# A Nanobody Against the Ribonuclease P Protein Component

The target is the ribonuclease P protein component from Planctomycetaceae.

Target sequence: MTGSPNDPRRQNSSIKPFGFPSEHRIRSQQDFDAIYAAKQRAGDQNLLLFAIRNDLPQTRLGLSVSKKNGNAIKRARKKRLLREAFRLIRSQLPAGLDLIAIPRADQDGDLKGYQKSLKYLSQKLKRRLEQQSG

Starting nanobody, numbered straight along the chain: QVQLQESGGGLVQAGGSLRLSCAASGSISYDLWMGWYRQAPGKQRELVAHSFNGYYTKYADSVKGRFTISRDNAKNTVYLQMNSLKPEDTAVYYCNANVDDDDDGPYDYWGQGTQVTVSS

Modelled complex:
């Protein structure tokens, strides 16, 4: 009879690393195009956010960080901050949305600002989309 | 509020080119969609091209490769460069701006229209 295992590897296959798991990520151009075409957006000083409803239990995020944001290093930093912000507040966002986040190019951005903006803007857009579908 | 003024329409022979302009005035925001629609006699108004400032541009299939939408932010002006024009492109062309209304969501503003006629 074996005792209780203390092997940390028992949890490895079910533990996702920090970041941006595929089930929460929008990847196809077709999905991006559908979100943009609905024209449902809201913005603040940190972000512009587009949204549509999806048929999924979770909210998904796509990023659009244009060359106006700077060189590849600056764009990669904004992408990392937005992914981290989403990960940290994902449980506080409305469910069932496909979102495109567009950071304001004239702002450096920071983690707390992006968290606040994602939460506020996604809730605003969810309310509008519920009113639209009636 | 946003006001839109089109110019640049006219008569052109098939294969020719025209450049439409639309000057926007009033409260202009970062979040302004701009585009061009057209309406031929007896038909419904249809999208030609619309754009969200460097992030998204879509053209109707019938104009892809021939028409180009562009924007001059310093002049608050959007353009439609129309090349290789066909008689089927004959229509009244309308400038459109779509703005975010905080309470009601997106709202469309329209210009008065400019006639484009393409002779065979």
């Amino acid at each position: 009879m074996t005792g209780s295992p203390n092997d940390p590897r028992r949890q490895n296959s079910s533990i996702k690393p920090f970041g941006f798991p595929s089930e929460h990520r929008i990847r196809s151009q077709q999905d991006f195009d559908a979100i943009y075409a609905a024209k449902q957006r809201a913005g603040d000083q940190n972000l512009l956010l587009f949204a549509i409803r999806n048929d999924l239990p979770q909210t998904r995020l796509g990023l659009s960080v244009s060359k106006k944001n700077g060189n590849a290093i600056k764009r990669a930093r904004k992408k990392r901050l937005l992914r981290e912000a989403f990960r940290l507040i994902r449980s506080q966002l409305p469910a069932g949305l496909d979102l495109i986040a567009i950071p304001r190019a004239d702002q450096d951005g920071d983690l707390k600002g992006y968290q606040k903006s994602l939460k506020y803007l996604s809730q605003k857009l969810k309310r509008r989309l519920e009113q639209q579908s009636g | 509020q946003v006001q839109l003024q089109e110019s640049g329409g006219g008569l052109v022979q098939a294969g020719g080119s025209l450049r439409l302009s639309c000057a926007a005035s009033g409260s202009i925001s970062y979040d302004l969609w701009m585009g061009w629609y057209r309406q031929a006699p007896g038909k419904q108004r249809e999208l030609v091209a619309h754009s969200f400032n460097g992030y998204y541009t879509k053209y109707a299939d019938s104009v892809k490769g021939r028409f180009t939408i562009s924007r001059d932010n310093a002049k608050n002006t959007v353009y439609l460069q129309m090349n290789s024009l066909k008689p089927e492109d004959t229509a009244v062309y309308y400038c459109n701006a779509n703005v975010d209304d905080d309470d009601d969501g997106p709202y469309d503003y329209w210009g008065q229209g400019t006639q484009v006629t393409v002779s065979s």

Every structure and outcome below was computed: a model's score for the predicted interface, not a laboratory measurement, decided how each mutant ranked.

## 1. D102E

The first mutant lengthened an acidic side chain in CDR3. In the starting design, Asp102 formed a salt bridge with the target's Lys124, and its backbone hydrogen-bonded to the target's Arg128. Glu keeps the negative charge but adds one carbon.

Predicted binding was unchanged, so the starting design remained the running best. Glu102 made the same salt bridge and the same backbone bond, probably because the charge that Lys124 answers to was still there.

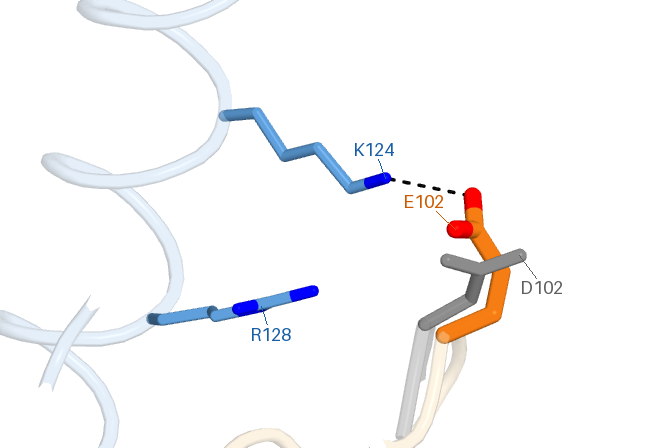
D102E beside the target's Lys124 and Arg128, with the old side chain in gray, the new one in orange and the target's residues in blue. Here and below, any dashes link polar atoms that lie close in one sampled model; some don't hold up in repeat predictions, and the text doesn't count them.

## 2. Y30I

Tyr30, in CDR1, lay against the target's Arg104, a loop residue. The substitution replaced its aromatic ring with a smaller, branched aliphatic side chain.

The mutant ranked level with the running best, which was kept. Ile30 had only slight contact with Arg104. Since losing most of that contact cost nothing, the tyrosine had probably contributed little to the predicted interface.

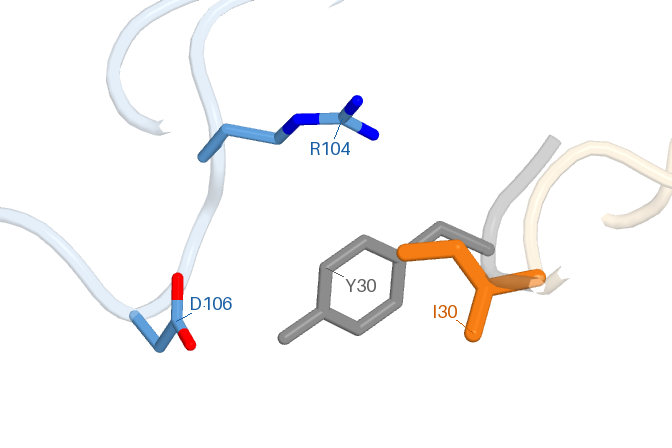
The Y30I substitution, drawn with the target's Arg104 and Asp106.

## 3. N98S

Asn98 sits in CDR3. It covered the target's Lys39 and hydrogen-bonded to the strand residue Arg41 through both its backbone and its side chain. Ser is also polar, but shorter.

This mutant scored far below the running best and was dropped. The model no longer placed the binder with confidence, so there are no new contacts to read. One plausible reason is reach: serine may be too short to do what asparagine did between Lys39 and Arg41.

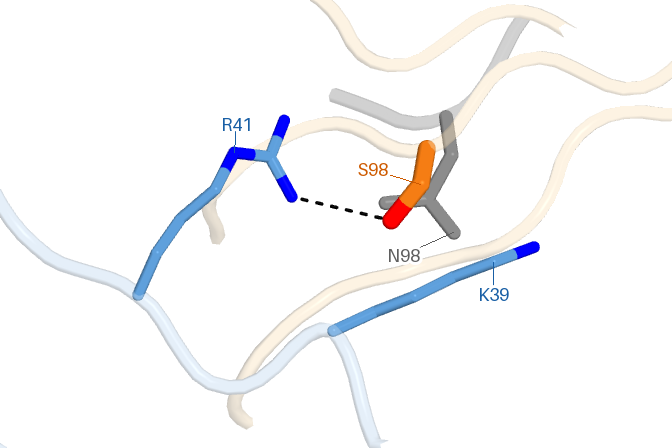
N98S in close-up, with Lys39 and Arg41 of the target.

## 4. D100W

Asp100, also in CDR3, formed a salt bridge with the target's Arg128, on a helix. The substitution exchanged a small, charged side chain for the largest aromatic one.

Predicted affinity decreased sharply, and the running best stood. No reliable placement came out of the model, so Trp100 cannot be assigned any contacts. The bulk of the tryptophan is a likely obstacle at this position.

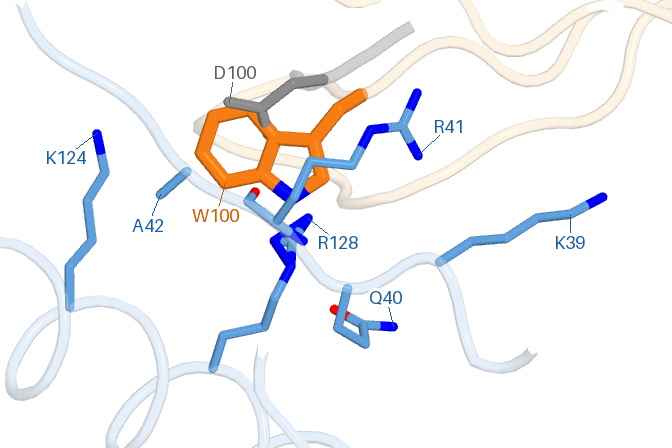
D100W among the target's Lys39, Gln40, Arg41, Ala42, Lys124 and Arg128.

## 5. D31L

In CDR1, Asp31 did several jobs. Its backbone hydrogen-bonded to the target's Arg41, its side chain formed a salt bridge with Arg104, and it also lay against Leu48. Leu is similar in size but has no charge.

The mutant ranked far lower than the running best, which did not change. Again the predicted pose was too uncertain to interpret. Leucine cannot form a salt bridge with Arg104, and that loss may explain much of the drop.

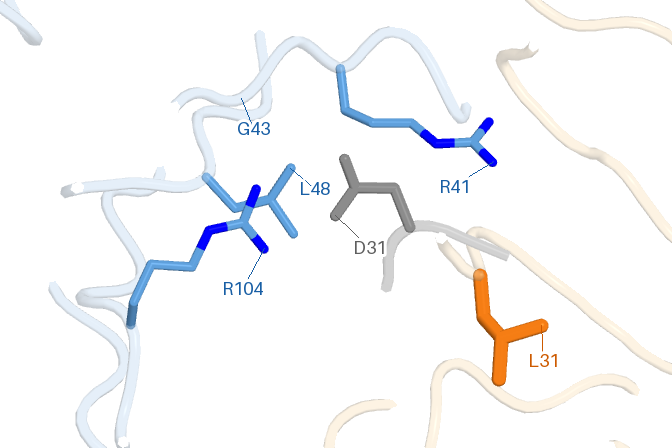
D31L laid onto the earlier design's pose, with the target's Arg41, Gly43, Leu48 and Arg104.

## 6. D102Q

This mutant returned to position 102, where Asp102 still paired with Lys124 and its backbone still bonded to Arg128. Gln is polar and a little longer, but neutral.

The score was about the same, and the running best was retained. Gln102 replaced the salt bridge with a hydrogen bond to Lys124 and kept the backbone bond to Arg128. A polar partner for Lys124 seems to have been enough here, with or without a full charge.

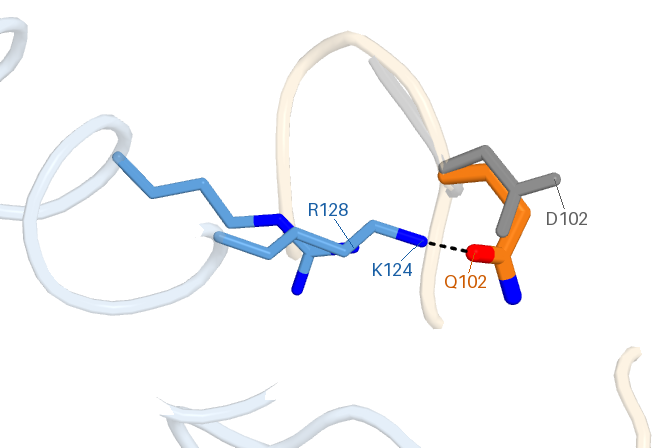
D102Q near Lys124 and Arg128 of the target.

## 7. Y56R

Tyr56, in CDR2, rested against Asp33 and Tyr36 on a helix of the target. Arg is long and positively charged, so on paper it could have paired with Asp33.

Predicted binding was greatly reduced, and the running best was left alone. The model gave no trustworthy pose, so the hoped-for pairing cannot be confirmed. The likeliest loss is the tyrosine's aromatic ring, which had lain against Tyr36.

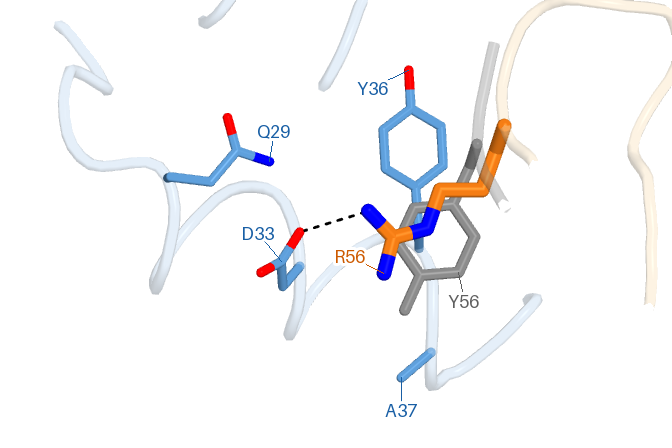
The Y56R substitution with the target's Gln29, Asp33, Tyr36 and Ala37.

## 8. Y56M

The same tyrosine, with the same neighbors Asp33 and Tyr36, was next exchanged for Met, which is flexible and greasy but not aromatic.

The mutant scored below the running best and was not carried forward. Met56 still touched Tyr36 but lost Asp33, and the binder's neighboring Tyr55 lost its own contact with Tyr36. Methionine has no flat ring to set against the helix, which probably weakened this patch.

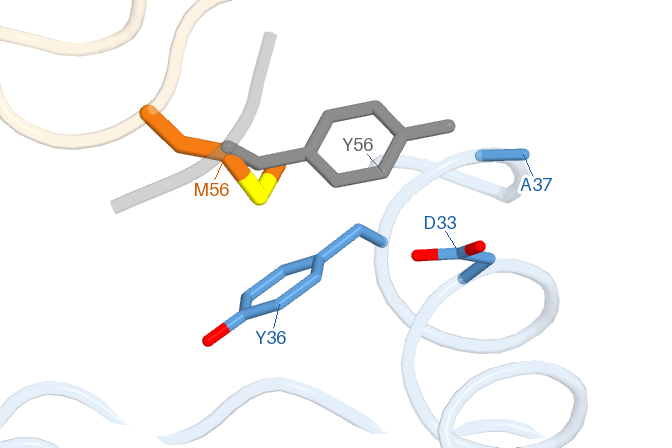
Y56M beside Asp33, Tyr36 and Ala37 of the target.

## 9. L32I, F52V, D103S

Three substitutions came together. Leu32, in CDR1, only grazed the target's Arg41. Phe52, in CDR2, covered the strand residues Leu48 and Phe50. Asp103, in CDR3, had no steady contact with the target.

Together they ranked worse, and the running best held. Ile32 and Ser103 behaved much like the residues they replaced. Val52 kept Phe50 but lost Leu48, while elsewhere His50 lost its hydrogen bond to Lys39 and Tyr55 its contact with Tyr36. Valine's smaller size may have mattered, but this mutant cannot separate the three effects.

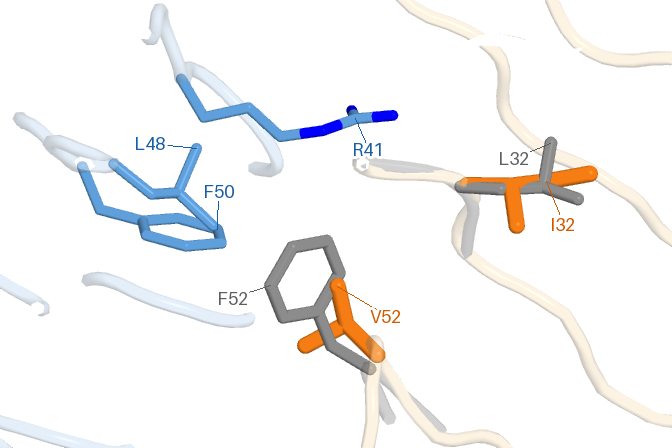
F52V and L32I, with the target's Arg41, Leu48 and Phe50.

## 10. D100L

Position 100 was tried again. Asp100 still held its salt bridge with Arg128, and this substitution gave up the charge for a medium-sized greasy side chain.

Predicted affinity increased, and D100L became the running best. Leu100 settled against Arg41 and Ala42 on the target's strand. Nearby, Asp102 lost both its salt bridge with Lys124 and its backbone bond to Arg128, but gained a backbone bond to Lys124. The greasy contact with the strand was probably worth more than the surrendered charge pairs.

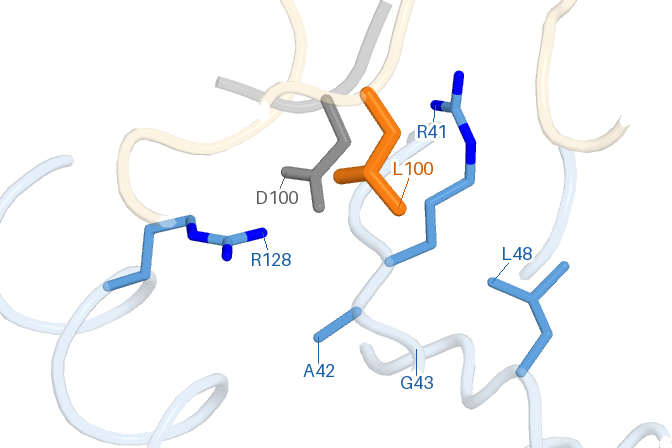
D100L with Arg41, Ala42, Gly43, Leu48 and Arg128 of the target.

## 11. F52Y

Phe52 still covered Leu48 and Phe50. Tyr has the same ring with a hydroxyl group added.

The mutant ranked lower, so Phe52 stayed in the running best. Tyr52 touched the same two target residues, so the contacts do not explain the drop. One possibility is that the polar hydroxyl was poorly suited to such greasy surroundings.

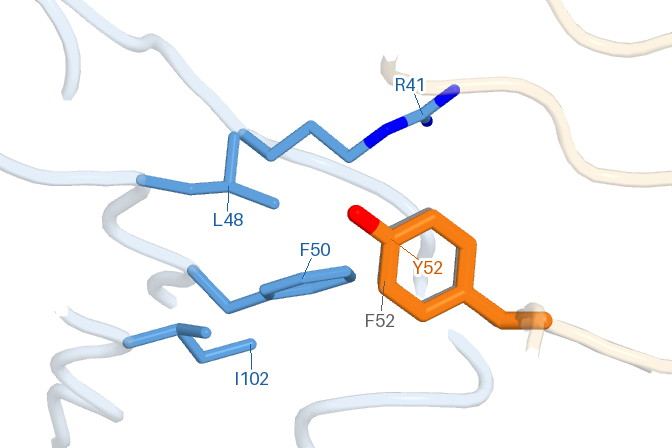
F52Y near the target's Arg41, Leu48, Phe50 and Ile102.

## 12. L100Y

Leu100, now part of the running best, lay against Arg41 and Ala42. Tyr is larger, and it offers both a ring and a hydroxyl group.

Predicted binding was reduced, and Leu100 was kept. Tyr100 held on to Arg41 and Ala42 and even added packing and a hydrogen bond with Arg128, yet Asp102 lost its backbone bond to Lys124. The extra bulk may have disturbed the loop, a reminder that a richer set of contacts at one residue need not mean a better interface.

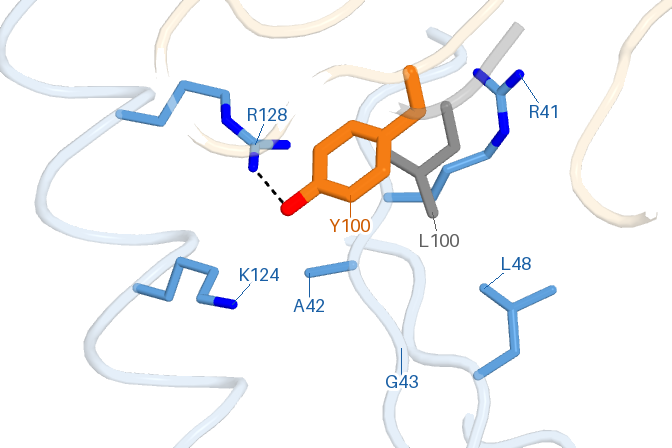
The L100Y substitution among Arg41, Ala42, Gly43, Leu48, Lys124 and Arg128 of the target.

## 13. Y56N, L100P, D104N

This mutant combined a CDR2 change with two in CDR3. Tyr56 touched Asp33 and Tyr36, Leu100 touched Arg41 and Ala42, and Asp104 had no lasting contact with the target.

It scored far below the running best, which was unchanged. The binder could not be placed confidently, so none of the new residues has readable contacts. Losing the tyrosine's ring and leucine's greasy side chain could both have hurt, but the blame cannot be divided.

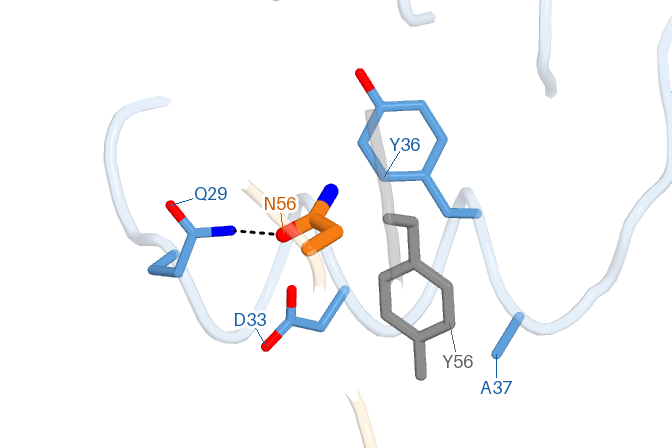
Y56N, with the target's Gln29, Asp33, Tyr36 and Ala37.

## 14. D31S, L32I, H50F

Asp31 again held Arg41, Leu48 and Arg104, Leu32 brushed Arg41, and His50, in CDR2, hydrogen-bonded to the target's Lys39. The new residues were small and polar, branched and greasy, and aromatic, in that order.

The mutant ranked worse and was set aside. Ser31 kept its backbone bond to Arg41, added a side-chain bond there and still met Leu48, but the salt bridge with Arg104 was gone. Ile32 had no steady contact, and Phe50 covered Lys39 instead of bonding to it. The missing charge at position 31 is a reasonable suspect, though not an isolated one.

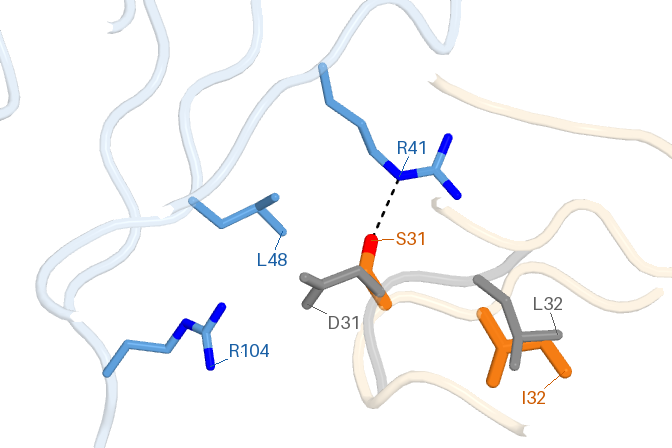
D31S and L32I beside Arg41, Leu48 and Arg104 of the target.

## 15. W33F

Trp33, in CDR1, nestled among the target's Tyr36, Lys39 and Phe50. Phe is still aromatic but smaller.

The mutant scored above the running best and replaced it. Phe33 kept all three neighbors and also reached Arg41. The smaller ring probably fitted this crowded spot more easily while remaining aromatic.

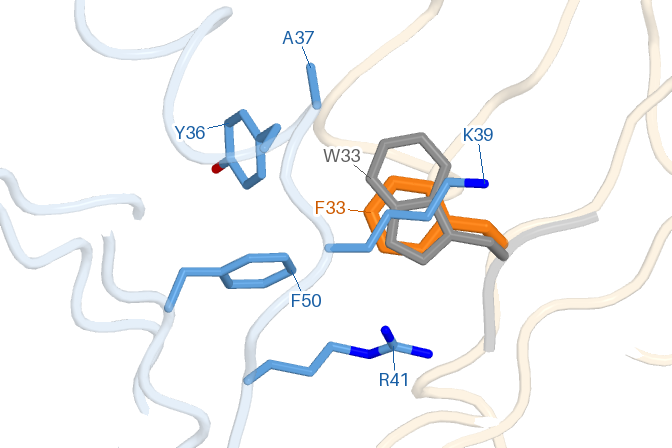
W33F with the target's Tyr36, Ala37, Lys39, Arg41 and Phe50.

## 16. N53D, G54D, D102Y

Two substitutions placed acids side by side in CDR2, and the third put a large aromatic residue in CDR3. In the running best, Asn53 and Gly54 had no steady contact with the target, while Asp102 had its backbone bond to Lys124.

Predicted binding was improved, and all three were carried forward. Asp53 formed a salt bridge with the target's Lys68, whereas Asp54 came only marginally close to Ser66. Tyr102 lay against Gly43, hydrogen-bonded to Arg104 and kept the backbone bond to Lys124. Tyr55 also gained a side-chain bond to the backbone of Ser66. The new charge pair with Lys68 probably helped, but the gain belongs to the three together.

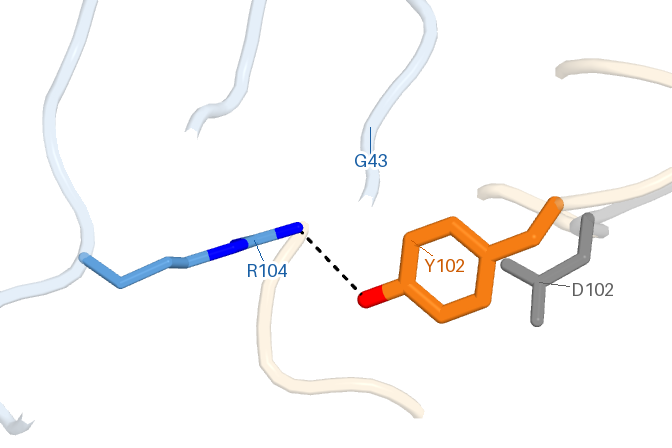
D102Y beside Gly43 and Arg104 of the target.

## The design at the end

The last mutant was the best overall and ranked far better than the starting design. It carried W33F, N53D, G54D, D100L and D102Y.

Final nanobody: QVQLQESGGGLVQAGGSLRLSCAASGSISYDLFMGWYRQAPGKQRELVAHSFDDYYTKYADSVKGRFTISRDNAKNTVYLQMNSLKPEDTAVYYCNANVLDYDDGPYDYWGQGTQVTVSS

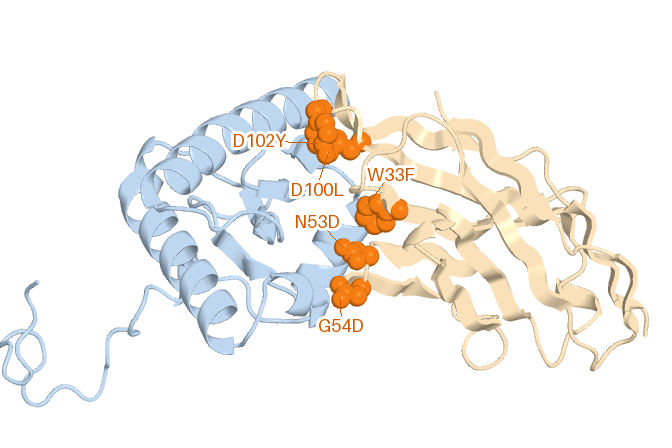
The whole final complex, with the target in pale blue, the binder in pale orange and the side chains that differ from the start as orange spheres.

## What this target wants from a binder

The predictions favored aromatic side chains where the binder met the target's helix and strands. Position 33 did better with Phe than with Trp. Position 52 preferred Phe to Tyr, and Val there belonged to a losing combination. Position 56 wanted Tyr: Met was worse, Arg far worse, and Asn was part of a mutant that failed badly.

The site is rich in Lys and Arg, but acids paid only in certain places. Asp31 faced Arg104 and was best kept: Leu was far worse, and Ser appeared in a losing combination. Asp53 found Lys68, although its value was never tested alone. At position 100, Leu beat both Asp and Tyr, while Trp fell far below Asp, so a medium-sized greasy side chain was favored over charge or bulk.

Asn98 was best left alone, since even Ser was far worse. Position 102 tolerated Asp, Glu and Gln equally in the starting design, and Tyr later joined a winning combination without being isolated. Position 30 was also forgiving.

For a new binder, the predictions favor keeping Asp31, Phe52, Tyr56 and Asn98, using Phe33 and Leu100, and avoiding oversized residues at position 100.